# Designing an antibody Fv against ZapA

The target was the cell division protein ZapA from a Bacteroidota bacterium. The site addressed by the antibody consisted mostly of β-strands, with one side of a helix alongside them.

Target sequence: MKDKLSIKVSIAGRIYPVTIERSEEENVRKAVKAINEKVSDYEKNFDIKDRQDLLAMASLNFASKSVELEHSSHKDERSILDRLEKADKLISAELGR

Starting Fv: VH: QVQLQESGAEVMKPGASVKISCKATGYSITDGVMEWVKQRPGHGLEWIGEIYPRLGKTYYNEKFKGKATFTADTSSNTAYMQLSSLTSEDSAVYYCARLTVDDTYWGQGTTLTVSS VL: DIELTQSPATLSVTPGDSVSLSCRASQSIDDELHWYQQKSHESPRLLIKYATTLHSGIPSRFSGSGSGTDFTLSINSVETEDFGMYFCQQGYYVSSTFGGGTKLEIK

The two are predicted to dock like this:
């Protein structure tokens, strides 16, 4: 609570008040910038003017990337665990135990 | 064209309350934030606070908590600021304003005079 | 809370002079600093948005610079219509948003 910060951000041309952890300010502002860049890209490249449609497309884009990133992270964790298990078996065999 | 039309000048006695209106045309007040600003003669602009009608949120400068109250009527597309327990320190011009990323829109100002 | 400190409080100049007005923020507001002009008995008028972007319809003799905490409004060759008050405003935080102003007056 003590480290809360109330900031103003613009998303797709509308200003919102957002209360965040002070430590998260940089990341939140980077995220807002990324959203607005994507919205601008959709508006220009697909001639979409409706704010809800623009935000829906941007939301789908970022959510798809998040799911992909989450899947890759789980895959990497499993691969690391598999490698550690193989190493443990090899070490155990070398020691004759 | 976006326009903000404020209510007319008011002359009030100390201790009274006043309600200033800000009627928007050319956009819906639910599409953003409405700012309220005080300016005493020969002074700078002093932020009173703001209202987000769609979100149902209000934010006040600490100096104006208990003094100013914001409301909005979406059916008439009008924002309101009530000032209570008036004193001579409340004599000023009061603006409503819409500040967007592309432009700013200001009411014409409402002059409030508090005297006995 | 964010404080915006404008200096000088008053600038007395002759038409044709070039001037710079300063606005300093008490903590970083990135580029979310906007400049307004206010003439006597009028509402404020947006001049510069996001520290450096000239607003539509504003003469090119106006320019803005700076980021973070130190910002400058420059007027190249002041015209008689430019005399009045100049305010900076921050849009980065929910709090007090305006500087105290600089009065530009004829010498």
């Amino acid at each position: 609570m003590k480290d809360k910060l109330s900031i103003k951000v613009s998303i797709a041309g509308r200003i919102y008040p957002v209360t965040i952890e002070r430590s998260e300010e940089e990341n939140v502002r980077k995220a807002v910038k990324a959203i607005n860049e994507k919205v601008s890209d959709y508006e220009k490249n697909f001639d979409i003017k409706d704010r809800q449609d623009l935000l829906a497309m941007a939301s789908l884009n970022f959510a798809s990337k998040s799911v992909e990133l989450e899947h890759s992270s789980h895959k990497d964790e499993r691969s690391i665990l598999d490698r550690l298990e193989k190493a443990d078996k090899l070490i155990s065999a070398e020691l004759g135990r | 064209q976006v326009q903000l039309q404020e209510s007319g000048a008011e002359v009030m006695k100390p201790g009274a309350s006043v309600k200033i209106s800000c009627k928007a045309t050319g956009y819906s007040i639910t599409d953003g934030v409405m700012e309220w600003v005080k300016q005493r003669p020969g002074h700078g602009l002093e932020w009173i606070g703001e209202i987000y009608p769609r979100l149902g949120k209000t934010y006040y400068n600490e100096k104006f908590k208990g003094k100013a109250t914001f409301t909005a009527d979406t059916s008439s597309n009008t924002a309101y600021m009530q000032l209570s327990s008036l004193t001579s320190e409340d004599s000023a011009v009061y603006y409503c304003a819409r500040l967007t990323v592309d432009d700013t829109y200001w009411g014409q100002g409402t002059t409030l005079t508090v005297s006995s | 809370d964010i404080e915006l400190t404008q200096s000088p409080a008053t600038l007395s100049v002759t038409p044709g002079d070039s001037v710079s007005l300063s606005c300093r923020a008490s903590q970083s507001i990135d580029d979310e600093l906007h400049w307004y002009q206010q003439k006597s008995h009028e509402s404020p008028r947006l001049l510069i948005k996001y520290a450096t972007t000239l607003h539509s319809g504003i003469p090119s003799r106006f320019s803005g610079s700076g980021s973070g905490t130190d910002f400058t409004l420059s007027i190249n060759s002041v015209e008689t219509e430019d005399f009045g008050m100049y305010f900076c405003q921050q849009g980065y935080y929910v709090s007090s948003t305006f500087g105290g102003g600089t009065k530009l007056e004829i010498k």

All structures and outcomes described here were computational predictions, and none was tested by experiment. Binder residues carry the prefix VH or VL and are numbered sequentially along each chain; residues without a prefix belong to the target.

In the starting model, CDR-L3 made backbone hydrogen bonds with target Ser6 and Lys8 and reached the helix at Glu25 and Arg29. CDR-H2 lay against Ile15, Tyr16 and Pro17. VH Glu35 and VH Glu50 formed salt bridges with Lys8, while VH Asp31 paired with Arg14.

## The VH loops and the target strands

Trial 1 made VH E50T in CDR-H2, and the variant was predicted to gain affinity over the starting design. Threonine gave up the glutamate's salt bridge and only grazed target Lys8. Elsewhere, VH Val101 came against Gly13 and VL Val94 against Pro17, while VH Tyr52 left Tyr16. Since VH Glu35 already paired with Lys8, another carboxylate may have cost more to strip of water than it returned. The substitution was carried forward.

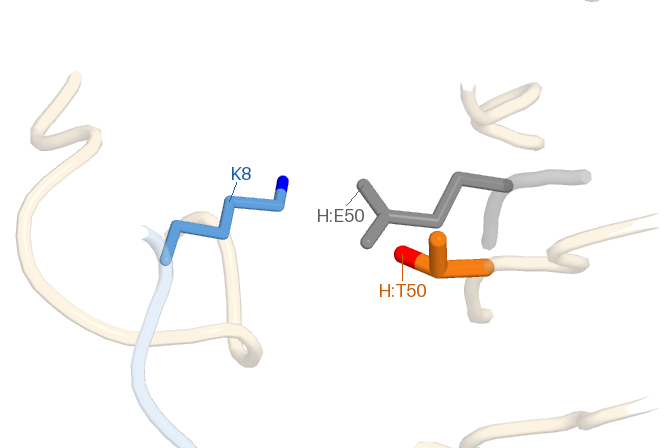
VH E50T beside target Lys8, with the old side chain in gray, the new one in orange and the target residue in blue. Only one of the repeated predictions is pictured each time, with dashes for its possible hydrogen bonds; only those that persist from model to model count as bonds in the text.

In trial 2, the model suggested that VH Y52T left affinity about where it was in the best design so far. Threonine rested against target Pro17 as tyrosine had, and VH Tyr59 gained a hydrogen bond to that proline's backbone. This CDR-H2 contact apparently did not require an aromatic ring. The tyrosine was retained.

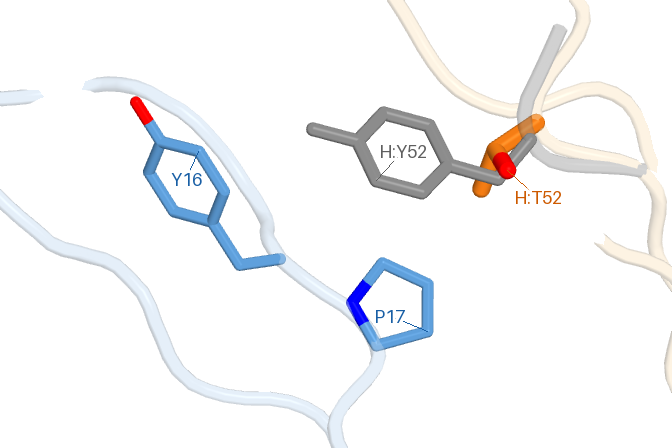
VH Y52T with target Tyr16 and Pro17.

Trial 3 introduced VH T100V in CDR-H3: predicted binding deteriorated sharply. The threonine had only brushed target Ile15, yet with valine the complex could not be placed reliably, so there were no new contacts to interpret. Valine is similar in shape but has a methyl in place of the hydroxyl, which suggested a role for that hydroxyl. The threonine stayed.

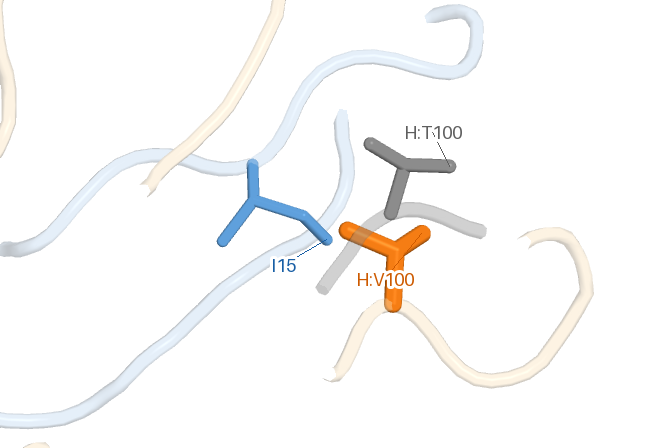
VH T100V with target Ile15.

Trial 4 modified the binder through VH T50N, and its computed affinity fell. Asparagine, like threonine, scarcely reached target Lys8. VL Tyr92 gained a hydrogen bond to Glu25, while VL Tyr93 lost its packing there. Asparagine is also neutral, so lack of charge was probably not threonine's only merit; its compact, branched shape may have fitted better. The substitution was dropped.

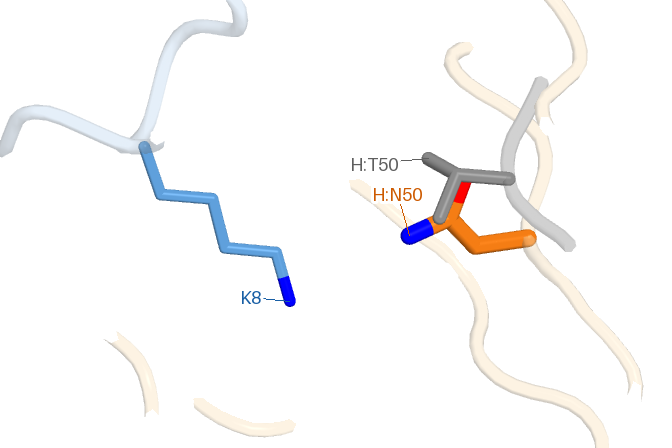
VH T50N with target Lys8.

## CDR-L3 and the target helix

With VL Y92R in trial 5, affinity was expected to increase. Arginine preserved the tyrosine's backbone hydrogen bonds to target Lys8 and Arg29, as well as its packing against Arg29. It lost the side-chain hydrogen bond to Arg29 but formed a salt bridge with Glu25, and VL Glu32 in CDR-L1 now paired with Arg29. These complementary charges plausibly outweighed the repulsion between the neighbouring arginines. The variant, carrying VH E50T and VL Y92R, became the best design so far.

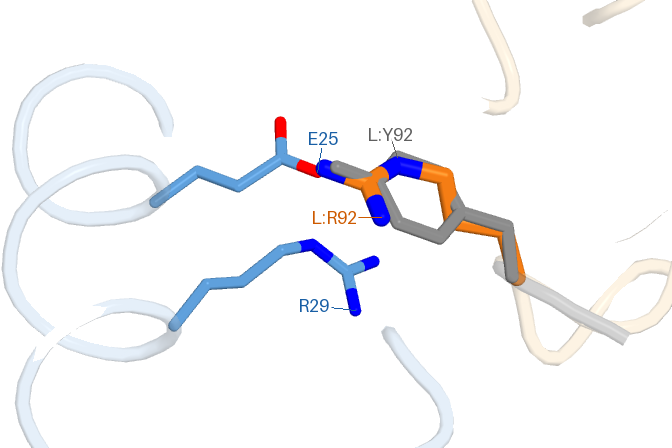
VL Y92R with target Glu25 and Arg29.

## The VH loops around target Arg14 to Pro17

One would have expected the VH L55I variant of trial 6 to bind about as tightly as the best design so far. Neither leucine nor isoleucine held a lasting contact with the target from this CDR-H2 position, so moving the side chain's branch point presumably had little to disturb. Leucine remained.

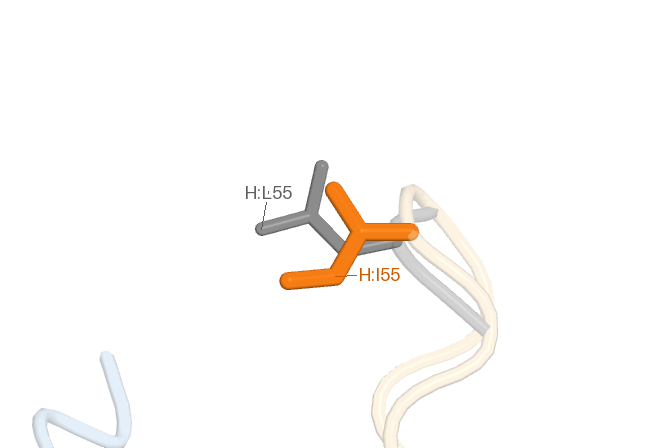
VH L55I, with no target residue near enough to be drawn.

The VH Y59M variant of trial 7 was predicted to lose a great deal of affinity. The CDR-H2 tyrosine had spanned target Ser6 and Pro17, whereas methionine touched only Pro17. A broad, rigid ring can cover neighbouring strands at once, which a slender, flexible side chain probably could not do here. Methionine was not adopted.

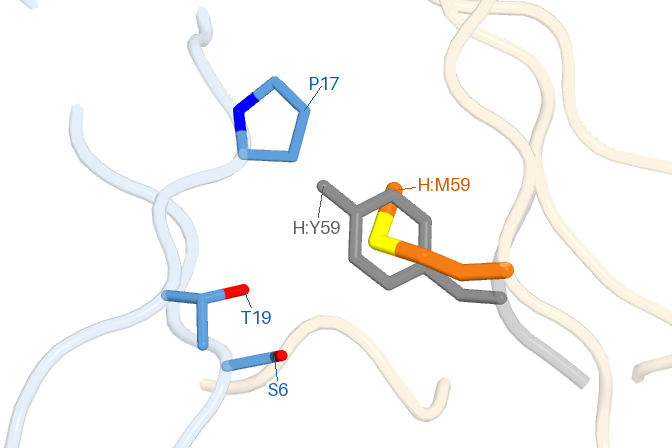
VH Y59M with target Ser6, Pro17 and Thr19.

For trial 8, the model suggested that VH G32P in CDR-H1 left affinity lower than before. Glycine had made no consistent contact. Proline leaned on target Arg14, and VH Leu55 reached Pro17, but VH Asp31 lost its backbone hydrogen bond and packing with Arg14, and VH Val33 left Pro17. Proline restricts the backbone and may have bent the loop unfavorably. Glycine was kept.

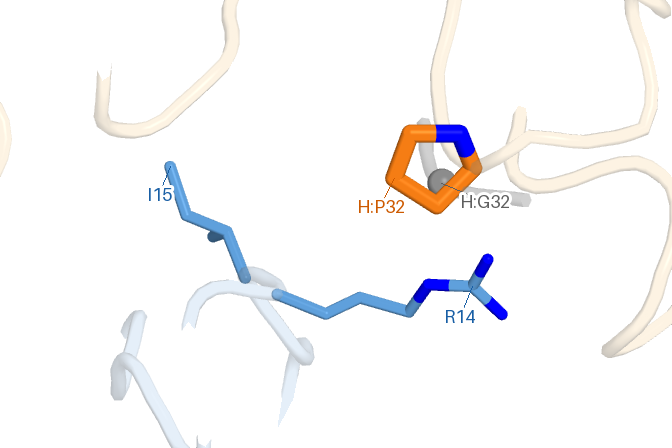
VH G32P with target Arg14 and Ile15.

Trial 9 made VH Y59V: modelled binding deteriorated. Valine held neither of the tyrosine's contacts with target Ser6 and Pro17. VH Leu55 and VH Lys57 settled on Pro17 and VH Arg54 on Arg14, while CDR-H1 lost contacts with those same target residues. The new packing may explain why the loss was milder than with methionine, but neither replacement reached Ser6. Tyrosine stayed.

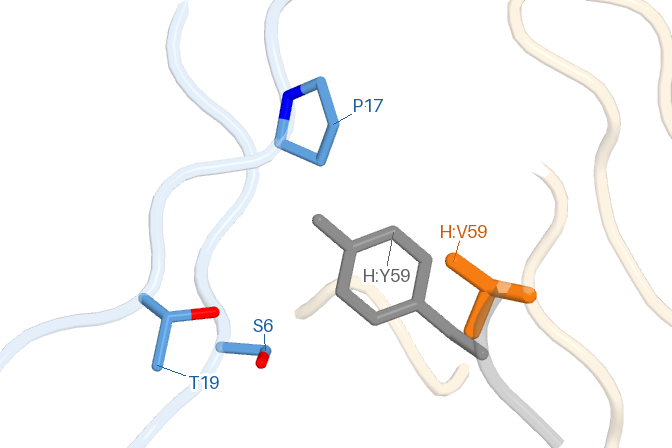
VH Y59V with target Ser6, Pro17 and Thr19.

Trial 10 altered CDR-H1 through VH D31E, and predicted affinity held roughly steady. The longer glutamate kept the backbone hydrogen bond to target Arg14 but lost the aspartate's packing and salt bridge. Those side-chain contacts apparently added little, as is common for charge pairs exposed to water. Aspartate was retained.

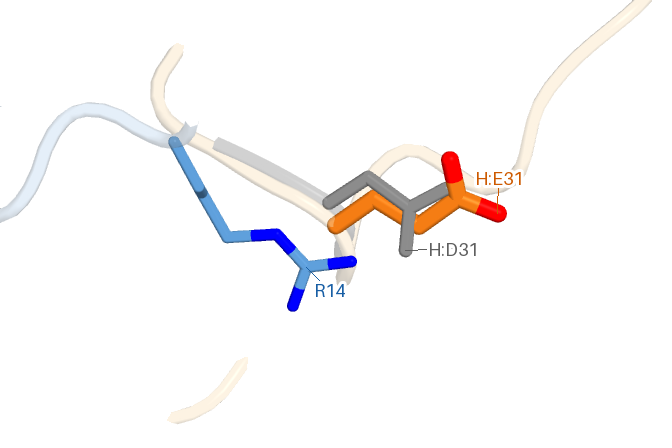
VH D31E with target Arg14.

When trial 11 placed VH T100V in the design that now included VL Arg92, affinity was expected to decrease greatly. Valine packed against target Ile15, which threonine had only skimmed, and VH Leu55 met Pro17. However, VH Asp31 lost its backbone hydrogen bond and packing with Arg14, and VH Val33 came off Pro17. Together with trial 3, this suggested that the hydroxyl helped to organize the loops, although the contacts did not show how. Valine was again discarded.

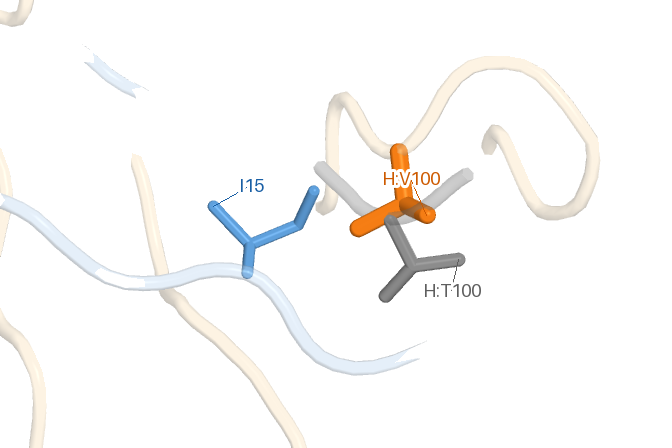
VH T100V beside target Ile15.

## CDR-L3 and CDR-H2 along the strands

In trial 12, one would have expected the VL S96P variant to bind far more weakly than the best design so far. The CDR-L3 serine had hydrogen-bonded to target Lys8, and proline made no stable contact. VH Tyr59 also left Ser6, VH Asp31 lost its backbone bond to Arg14, and VH Val33 shifted from Pro17 to Ile15 as VH Leu55 reached Pro17. Both the missing hydroxyl and a constrained backbone could have contributed. Serine remained.

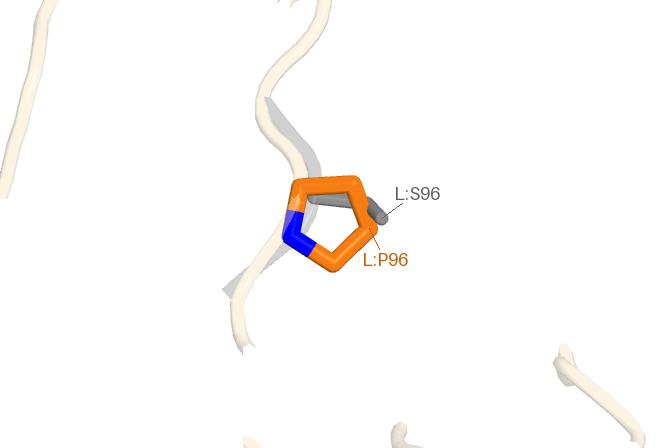
VL S96P, with the old binder laid onto the new pose and no target residue near enough to be drawn.

The VL V94H variant of trial 13 was predicted to lose much of its affinity. Valine had made a backbone-to-backbone hydrogen bond with target Ser6 while nestling among Ser6, Ile7 and Pro17. Histidine still hydrogen-bonded to Ser6, but the backbone pairing was gone, and its packing moved from Ile7 to Lys8. The VH contacts shifted too, with VH Asp31 trading contacts on Arg14 for Ile15 and Arg51. The larger, polar ring probably pushed CDR-L3 out of alignment with the strand. Valine was kept.

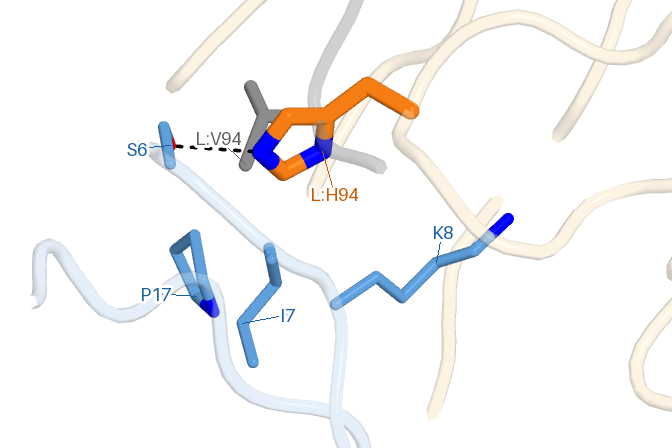
VL V94H with target Ser6, Ile7, Lys8 and Pro17.

Trial 14 returned to VH Y52T, now alongside VL Arg92, and the model suggested that it left affinity essentially unchanged. Threonine again maintained the contact with target Pro17, and VH Tyr59 again bonded to the proline's backbone. That gain may have offset the loss of the backbone bond and packing between VH Asp31 and Arg14. The substitution was not carried forward.

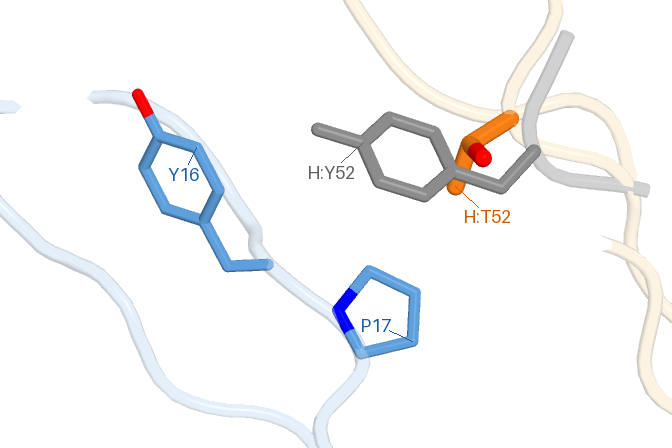
VH Y52T beside target Tyr16 and Pro17.

## The helix face and the surface around target Pro17

Trial 15 introduced VL R92W: computed binding deteriorated. Tryptophan preserved the backbone hydrogen bonds and the packing against target Arg29, and it removed the like-charge pairing. However, the salt bridge with Glu25 disappeared, as did the one between VL Glu32 and Arg29. Both tyrosine and tryptophan thus fell short of arginine, suggesting that charge mattered more here than aromatic surface. Arginine stayed.

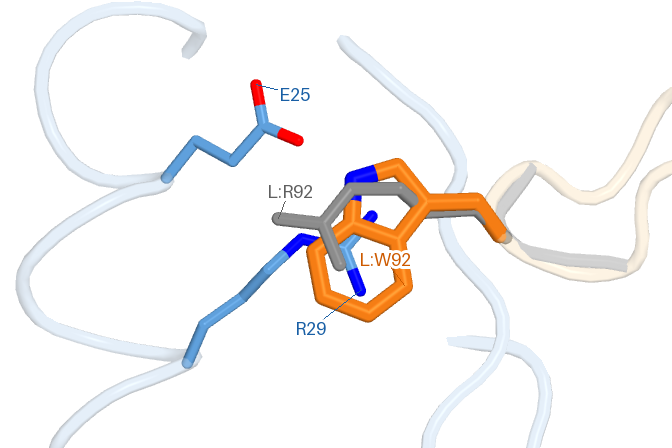
VL R92W with target Glu25 and Arg29.

Trial 16 changed CDR-H1 through VH V33I, and predicted affinity rose. Valine had touched target Pro17; isoleucine kept that contact and also reached Lys8, with no changes elsewhere. Lysine has a long hydrocarbon stem beneath its charged tip, and the extra carbon probably filled space beside it. This variant became the best design so far.

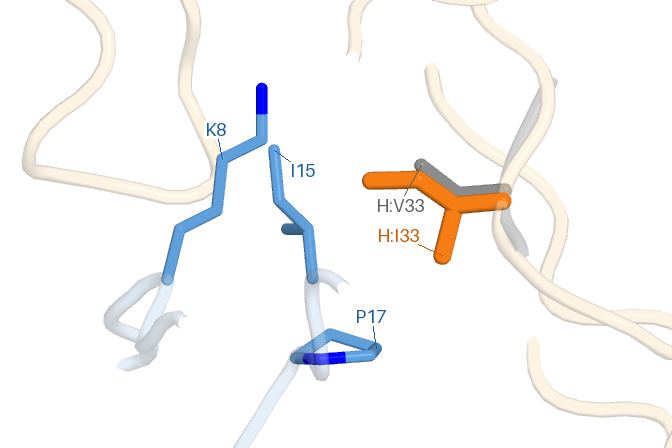
VH V33I with target Lys8, Ile15 and Pro17.

With VL Y93H in trial 17, affinity was expected to decrease. The CDR-L3 tyrosine had bridged strand and helix, lying against target Leu5, Ile7 and Glu25 and hydrogen-bonding to Glu25. Histidine retained everything except the packing against Glu25. Its smaller, more polar ring likely filled this partly hydrophobic space less well, and tyrosine was retained.

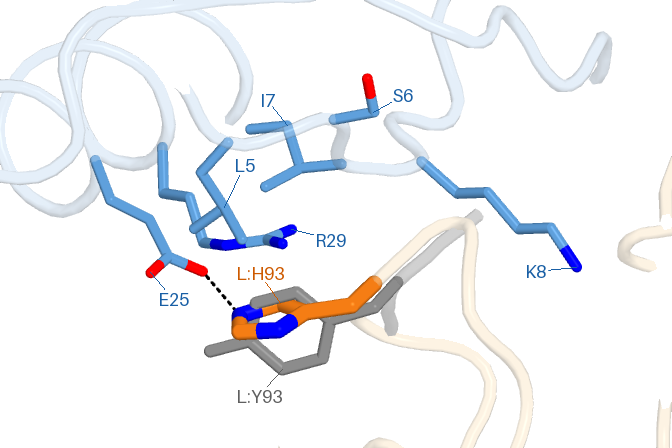
VL Y93H with nearby target residues, including Leu5, Ile7, Glu25 and Arg29.

Trial 18 placed VH L55I in the design containing VH Ile33, and one would have expected this variant to bind about as tightly as the best design so far. As in trial 6, neither isomer engaged the target consistently, which fitted a peripheral position. Leucine remained.

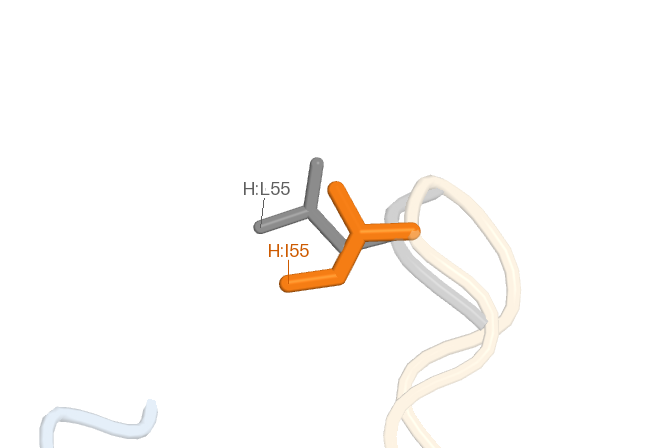
VH L55I, with no target residue close enough to appear.

## The interface as a whole

The best design overall combined VH V33I/E50T with VL Y92R. It was predicted to bind far better than the starting Fv, although confidence in its modelled interface was only moderate.

Final Fv: VH: QVQLQESGAEVMKPGASVKISCKATGYSITDGIMEWVKQRPGHGLEWIGTIYPRLGKTYYNEKFKGKATFTADTSSNTAYMQLSSLTSEDSAVYYCARLTVDDTYWGQGTTLTVSS VL: DIELTQSPATLSVTPGDSVSLSCRASQSIDDELHWYQQKSHESPRLLIKYATTLHSGIPSRFSGSGSGTDFTLSINSVETEDFGMYFCQQGRYVSSTFGGGTKLEIK

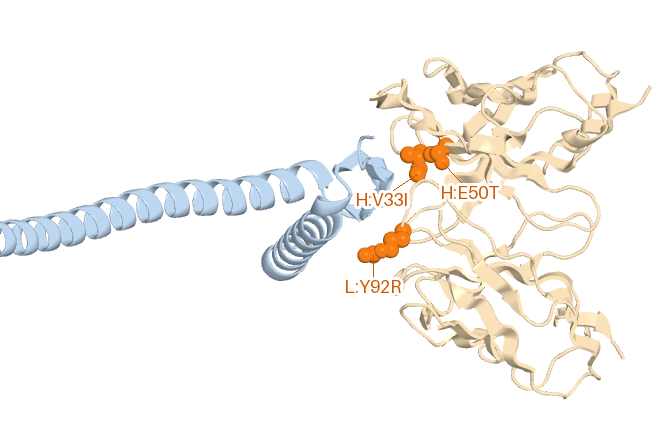
The whole final complex, with the target in pale blue, the binder in pale orange and the side chains that differ from the start as orange spheres.

The predictions favored a binder that laid CDR-L3 along the target strand, with backbone bonds from VL positions 92 and 94 to Lys8 and Ser6. They preferred arginine at VL 92 to meet Glu25, supported by VL Glu32 opposite Arg29. They also favored a large aromatic side chain at VL 93 over Leu5 and Ile7, a compact hydrophobic one at VL 94, and a small hydrogen-bonding one at VL 96 for Lys8.

On the VH side, the preferred setting for target Lys8 was an acid at VH 35, a neutral threonine at VH 50 and an isoleucine at VH 33 that also reached Pro17. Tyrosine at VH 59 and threonine at VH 100 both mattered, whereas VH 31, 52 and 55 tolerated the substitutions tried.

The predictions argued against proline at VH 32 or VL 96, glutamate or asparagine at VH 50, and aromatic rings at VL 92 or VL 94. They also disfavored removing the hydroxyl at VH 100 or shrinking the tyrosines at VH 59 and VL 93. Added packing was favored where it extended the existing contacts without displacing them.